# Editing a nanobody against an ArnR1-like protein

The target is an ArnR1-like winged helix-turn-helix domain-containing protein from Nitrososphaerota.

Target sequence: MKNRSRTEIISMILDSVSSGATKTKIMYRAYLSYAQLKDYLEFMEKNELVRHEDGTQVYRITEKGIKLMRLCEEVGDMITPTHGYELAKVSF

Starting nanobody, numbered sequentially: QGQLVESGGGLVQPGGSLRLSCADAGDIPSLHAMAWYRQAPGKERELVARIFADGGTKYADFVKGRFTISRDNAKSTLYLQMNSLKPEDTAMYYCARPVRAFSGNYYWGQGTRVTVSA

Here is the predicted structure of the unmutated complex.
């Protein structure tokens, strides 16, 4: 119940950049400090999950990033009860 | 994020059609999964259809090709086209999106009522 998993944070960043976002907007949308964001963006760019749009301050999701979002959504679907009560947090 | 607002429900005869809409009042286009659920009186809420980040879809077995989920990401709007409606489709219909990955929680709209009556 305390901290978000690494996978959850990556998912939130991917969602934040799906329509394009600056670092400042990603920080607000994903509830990240600048230091956290810097580390995640370096990792995610290196792994081709996001890209920095040339000549702008905007980050965008890649095709690989969209695939990762879909996989995370499939996992969430498999572990979410159809009857609507909350499950304990599961880290991945 | 924003609030989800459903519309398009109403009273229809068996065999009729309705198109439900769900607007995300947050007005931020996103690719994350969204879904339609329904709840008939005295029953538990059940999944009707889901659309995923890549545009893939899943439907409950009872849909049997009668409903189509879609969305317009530019308008932040989710749709459910409902054809060949039956009395057993009578329910409150809700749109939903995940609060966050793996939490098991959803943001829900207020719902829109669909009544299918001879």
């Amino acid at each position: 119940m305390k901290n978000r998993s690494r996978t959850e944070i990556i998912s939130m960043i991917l969602d934040s950049v799906s329509s394009g976002a600056t670092k400042t907007k990603i920080m607000y949308r994903a509830y990240l400090s600048y230091a956290q964001l810097k580390d995640y963006l370096e990792f995610m760019e290196k792994n081709e999950l996001v890209r920095h749009e040339d000549g702008t301050q905007v980050y965008r999701i890649t095709e690989k990033g969209i695939k990762l979002m879909r996989l995370c959504e499939e996992v969430g679907d498999m572990i979410t009860p159809t009857h609507g009560y909350e499950l304990a947090k599961v880290s991945f | 994020q924003g609030q989800l607002v459903e519309s398009g429900g109403g009273l229809v005869q068996p065999g009729g059609s309705l198109r439900l809409s769900c607007a995300d009042a947050g007005d931020i286009p996103s690719l994350h999964a969204m879904a339609w659920y329904r709840q008939a009186p005295g029953k538990e809420r059940e999944l009707v259809a889901r659309i995923f980040a890549d545009g893939g879809t899943k439907y409950a077995d009872f849909v049997k090709g009668r409903f189509t989920i879609s969305r317009d990401n530019a308008k932040s709007t989710l749709y459910l086209q409902m054809n060949s409606l039956k009395p057993e489709d009578t329910a409150m219909y809700y749109c939903a999106r995940p609060v966050r990955a793996f939490s098991g929680n959803y943001y829900w709209g207020q719902g829109t009522r669909v009544t299918v009556s001879a």

Every structure and binding outcome here is computed rather than measured.

## Step 1

Q: What does R50Y do in the binder's CDR2?

A: Predicted binding holds level, and the starting design stays the running best. Tyrosine loses the salt bridge to target D77 and finds no lasting replacement, suggesting this bridge is dispensable.

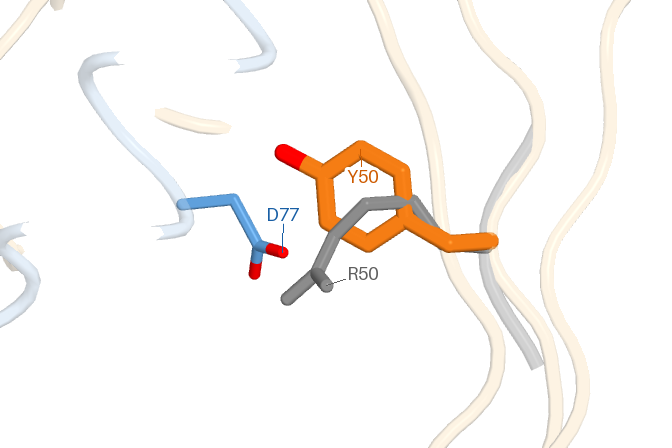
R50Y beside target D77, with the old side chain gray, the new one orange and target residues blue. Throughout, dashed lines are the polar contacts of just the one model drawn; a bond that most other predictions lack is treated as absent in the text.

## Step 2

Q: How does R100K+S103R fare in CDR3?

A: Expected binding is little changed, so neither edit stays. K100 only grazes target E8, where arginine formed a salt bridge. Position 103 makes no consistent contact either way.

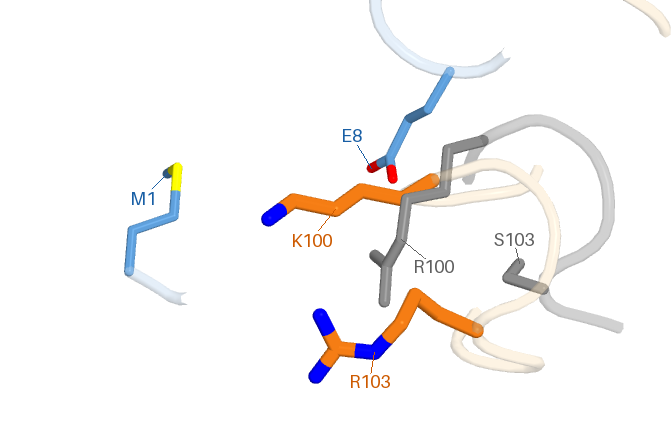
R100K+S103R with target M1 and E8.

## Step 3

Q: What about I28T+R100N, in CDR1 and CDR3?

A: The pair is predicted to strengthen binding and becomes the running best. Isoleucine merely brushed target R29, while threonine, with its hydroxyl, packs and hydrogen-bonds there. N100 trades the salt bridge with target E8 for a hydrogen bond. Either edit could be responsible.

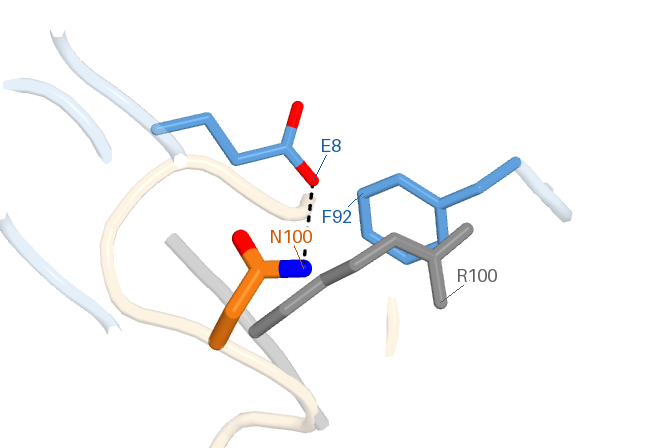
R100N with target E8 and F92.

## Step 4

Q: What follows from L31M+D54W+N100H, spanning all three loops?

A: A much weaker binder is expected, and the edits are dropped. Previously L31 lay against target S18 and I66, D54 paired with R70, and N100 hydrogen-bonded to E8. The variant cannot be placed reliably, so its contacts offer no explanation.

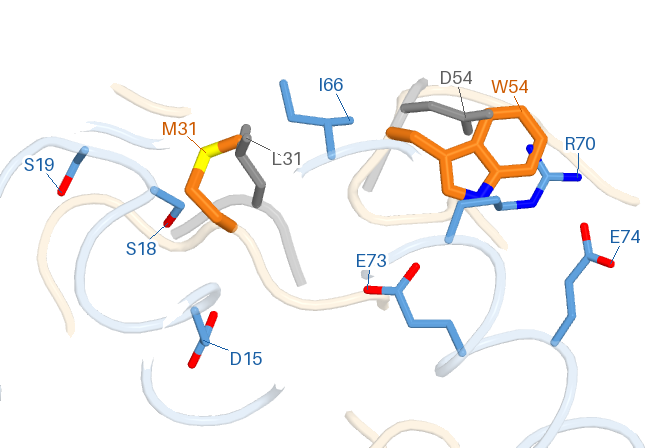
L31M+D54W overlaid on the earlier pose, near target S18, I66 and R70.

## Step 5

Q: And L31I+A53L+N100K, also one edit per loop?

A: These are predicted to weaken binding sharply and are discarded. No dependable pose emerges. Leucine might crowd the spot where alanine met target M69, but the other edits could equally be the cause.

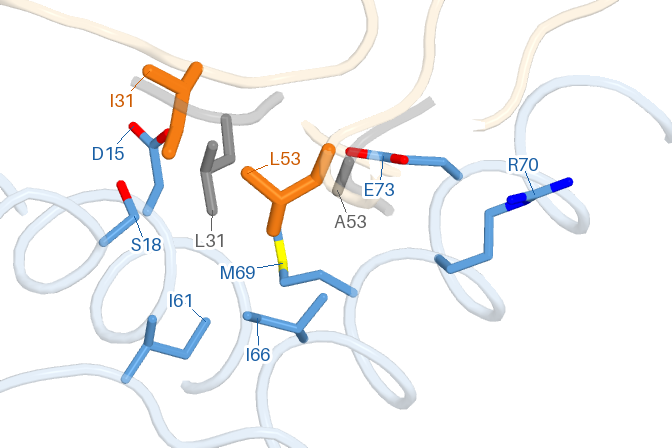
L31I+A53L near target S18, I66, M69 and E73.

## Step 6

Q: What happens with F52Q+S103Q, in CDR2 and CDR3?

A: Predicted binding weakens greatly, so the running best stands. The new pose is uncertain. Losing the ring that rested on target R70 and E73 may matter more than changing S103, which only skimmed target T80.

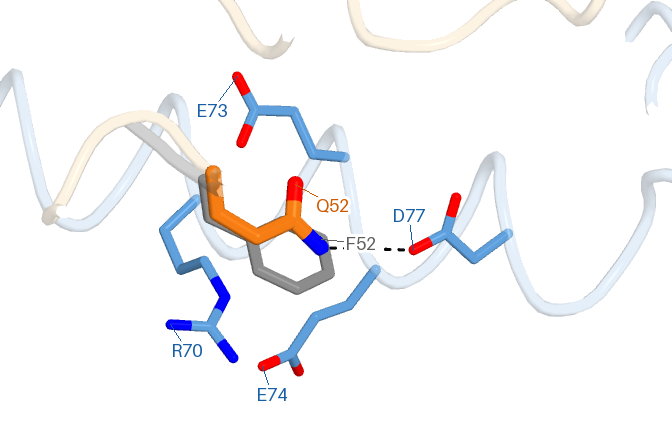
F52Q with target R70, E73, E74 and D77.

## Step 7

Q: What does A53V do alone in CDR2?

A: It leaves predicted binding about the same and is not kept. Valine extends the packing from target M69 to R70 and E73. CDR1 meanwhile loses hydrogen bonds to target R29 and S19, perhaps offsetting that gain.

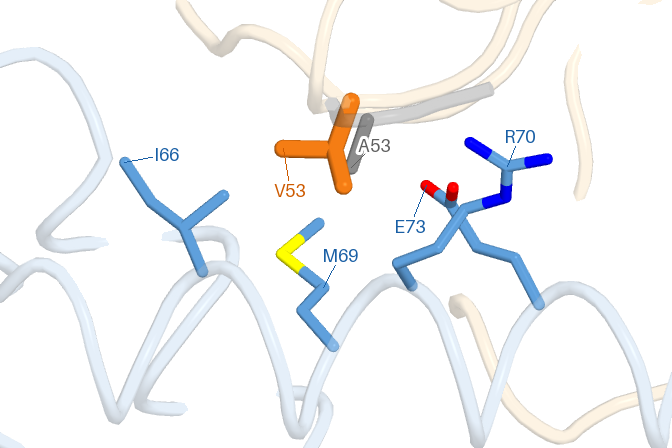
A53V among target I66, M69, R70 and E73.

## Step 8

Q: How does R50K+A53V+F102L fare, across CDR2 and CDR3?

A: This is expected to be a stronger binder, and all three edits carry forward. K50 retains the salt bridge to target D77, while V53 extends from target M69 to I66, R70 and E73. Like phenylalanine, L102 nestles against target T7, E8, C72 and V75. Binder D27 also gains a salt bridge to target R29. Since A53V alone was neutral, the gain probably needs at least one companion edit.

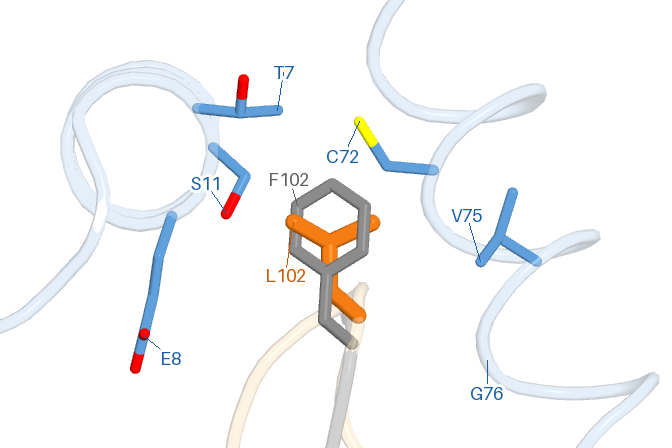
F102L among target T7, E8, C72 and V75.

## Step 9

Q: What comes of D54T+G104D, in CDR2 and CDR3?

A: The pair is predicted to weaken binding greatly and is set aside. With no trustworthy pose, explanations are tentative. Threonine lacks the charge that paired with target R70, and aspartate may fit poorly where glycine passed near target G76 and I79.

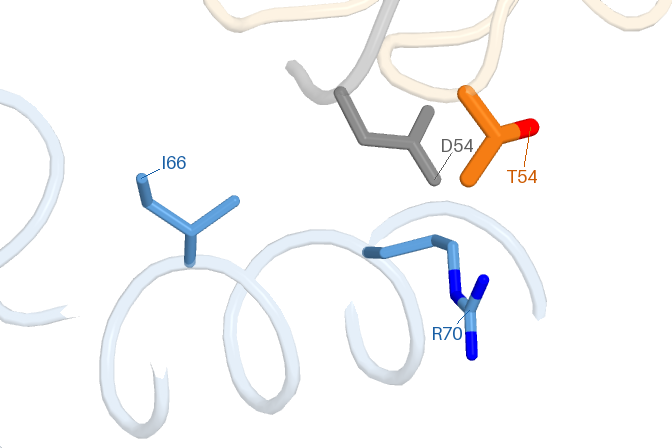
D54T with target I66 and R70.

## Step 10

Q: What does A33P+N105Q do, in CDR1 and CDR3?

A: A weaker binder is expected, so neither edit stays. Proline still touches target E73 but loses alanine's backbone hydrogen bond, a plausible cost of having no amide hydrogen. Q105 loses faint contacts around target E86.

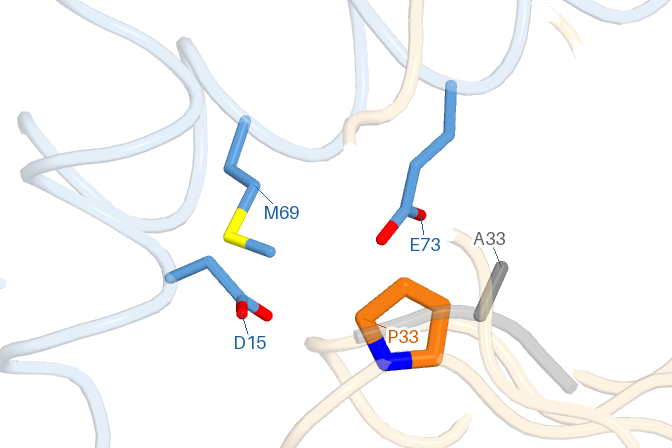
A33P with target D15, M69 and E73.

## Step 11

Q: How about F52Y+D54E+N105R, in CDR2 and CDR3?

A: Binding is predicted to weaken, and the running best stands. Y52 hydrogen-bonds to target D77, but binder K58 loses its salt bridge there. The longer E54 still pairs with target R70 yet approaches E73, possibly causing repulsion. Position 105 remains peripheral.

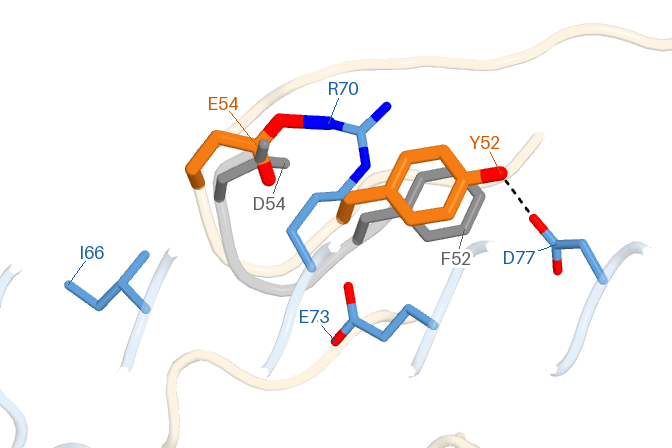
F52Y+D54E with target R70, E73 and D77.

## Step 12

Q: What does H32G do in CDR1?

A: It is predicted to strengthen binding and joins the running best. Histidine leaned on target D15, whereas glycine only brushes D15, S18, M69 and E73. The contacts do not explain the gain, though glycine may relieve crowding or backbone strain.

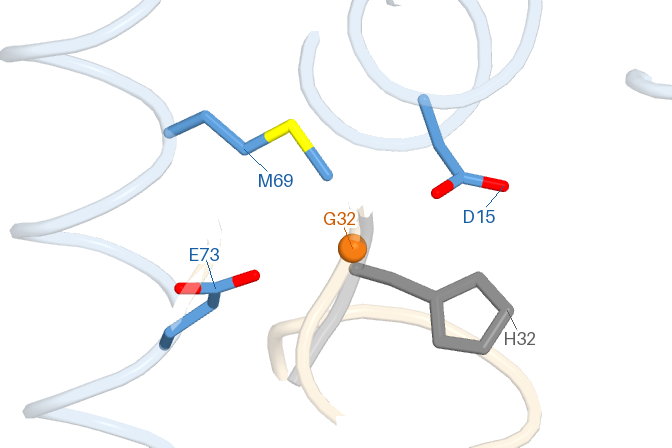
H32G with target D15, M69 and E73.

## Step 13

Q: What follows from G32N+F52E, in CDR1 and CDR2?

A: Expected to be a far weaker binder, this variant is dropped. Its placement is unresolved. Asparagine restores bulk at 32, and glutamate replaces a ring beside target E73 with a like charge; either could hurt.

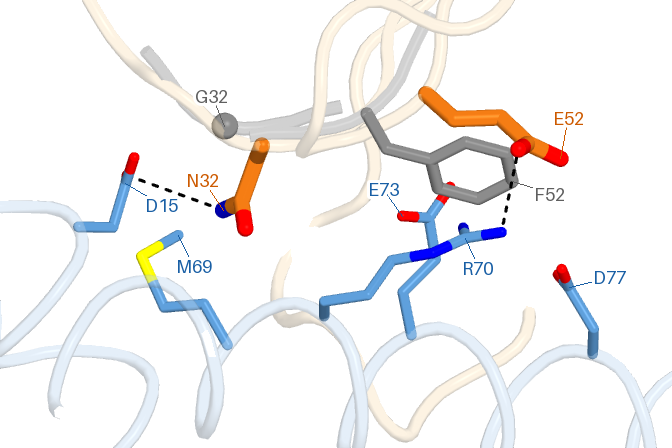
G32N+F52E near target D15, R70 and E73.

## Step 14

Q: What about L31S+F52W+G56Y, in the same loops?

A: Predicted binding falls steeply, and the edits are discarded. W52 swaps packing on target E73 for a hydrogen bond, Y56 settles against R70, and S31 bonds to L14 and D15. The binder shifts, perhaps to accommodate the larger rings, and loses P29's hydrogen bond to target S19 and V53's packing on M69.

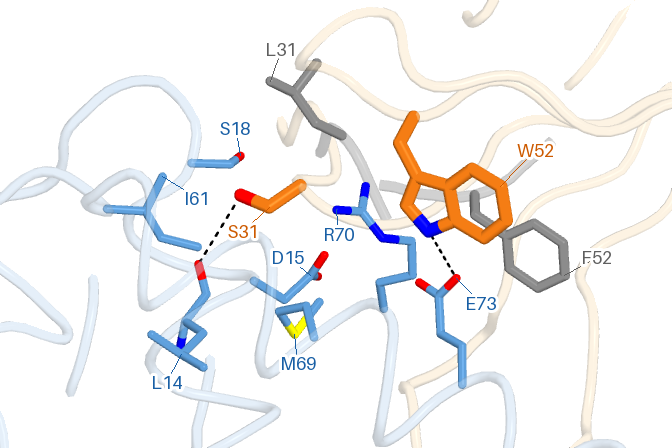
L31S+F52W near target L14, D15, R70 and E73.

## Step 15

Q: What does A33N do in CDR1?

A: This single edit is predicted to weaken binding greatly and is not kept. Asparagine hydrogen-bonds to target E73 in place of alanine's backbone bond. The binder moves, with S30 and L31 losing their bonds to target D15 and S18, which suggests little room at 33.

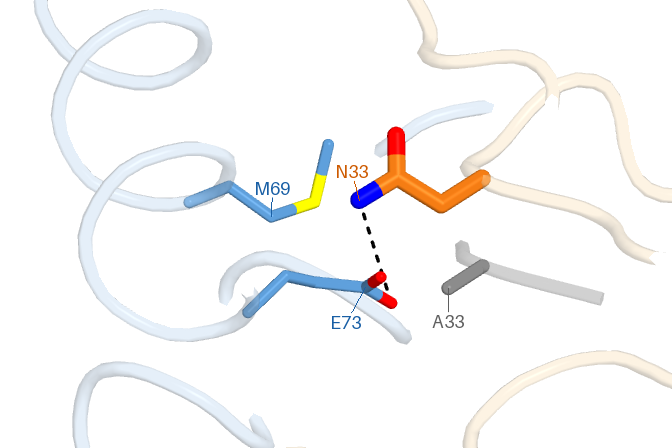
A33N with target M69 and E73.

## Step 16

Q: How does L31H+K50R+D54Y fare, in CDR1 and CDR2?

A: A much weaker binder is expected, leaving the running best unchanged. H31 still holds target S18 and R50 still pairs with D77, but the pose shifts. Y54 rests on target I66 and forfeits the salt bridge to R70, a plausible contributor.

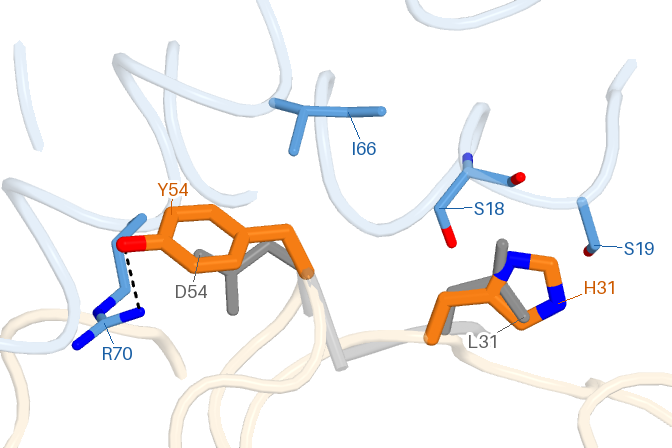
L31H+D54Y with target S18, S19, I66 and R70.

## What the predictions favor

The overall best comes from step 12 and carries I28T+H32G+R50K+A53V+R100N+F102L. Its interface is confidently modelled, and it is expected to be a far stronger binder than the start.

Final sequence: QGQLVESGGGLVQPGGSLRLSCADAGDTPSLGAMAWYRQAPGKERELVAKIFVDGGTKYADFVKGRFTISRDNAKSTLYLQMNSLKPEDTAMYYCARPVNALSGNYYWGQGTRVTVSA

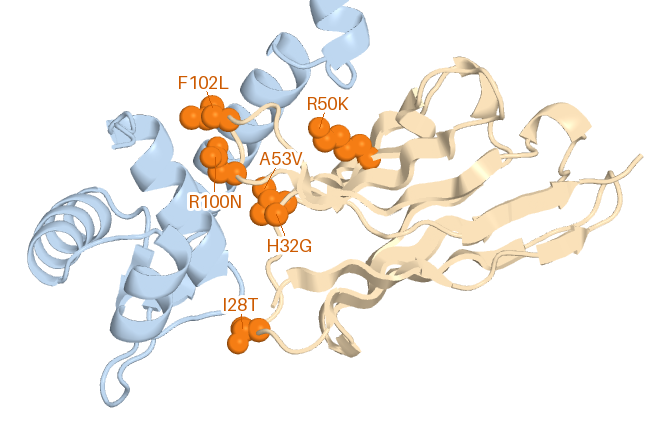
The final complex, with the target pale blue, the binder pale orange and changed side chains as orange spheres.

In CDR1, the predictions favor small residues and backbone hydrogen bonds. Binder P29, L31 and A33 bond through their backbones to target S19, S18 and E73, while S30 bonds to D15 and T28 rests on R29. Glycine at 32 and alanine at 33 have the clearest support, because edits there were tested alone.

In CDR2, they favor nonpolar F52 and V53 over the target helix bearing M69, R70 and E73, flanked by complementary charges: binder D54 for target R70, and K50 and K58 for D77. In CDR3, nonpolar A101 and L102 cover the patch around target C72, and position 100 needs no positive charge.

The predictions argue against proline or asparagine at 33. Every variant replacing L31, F52 or D54 also fares worse, so those residues look worth preserving, although each was changed only alongside other edits.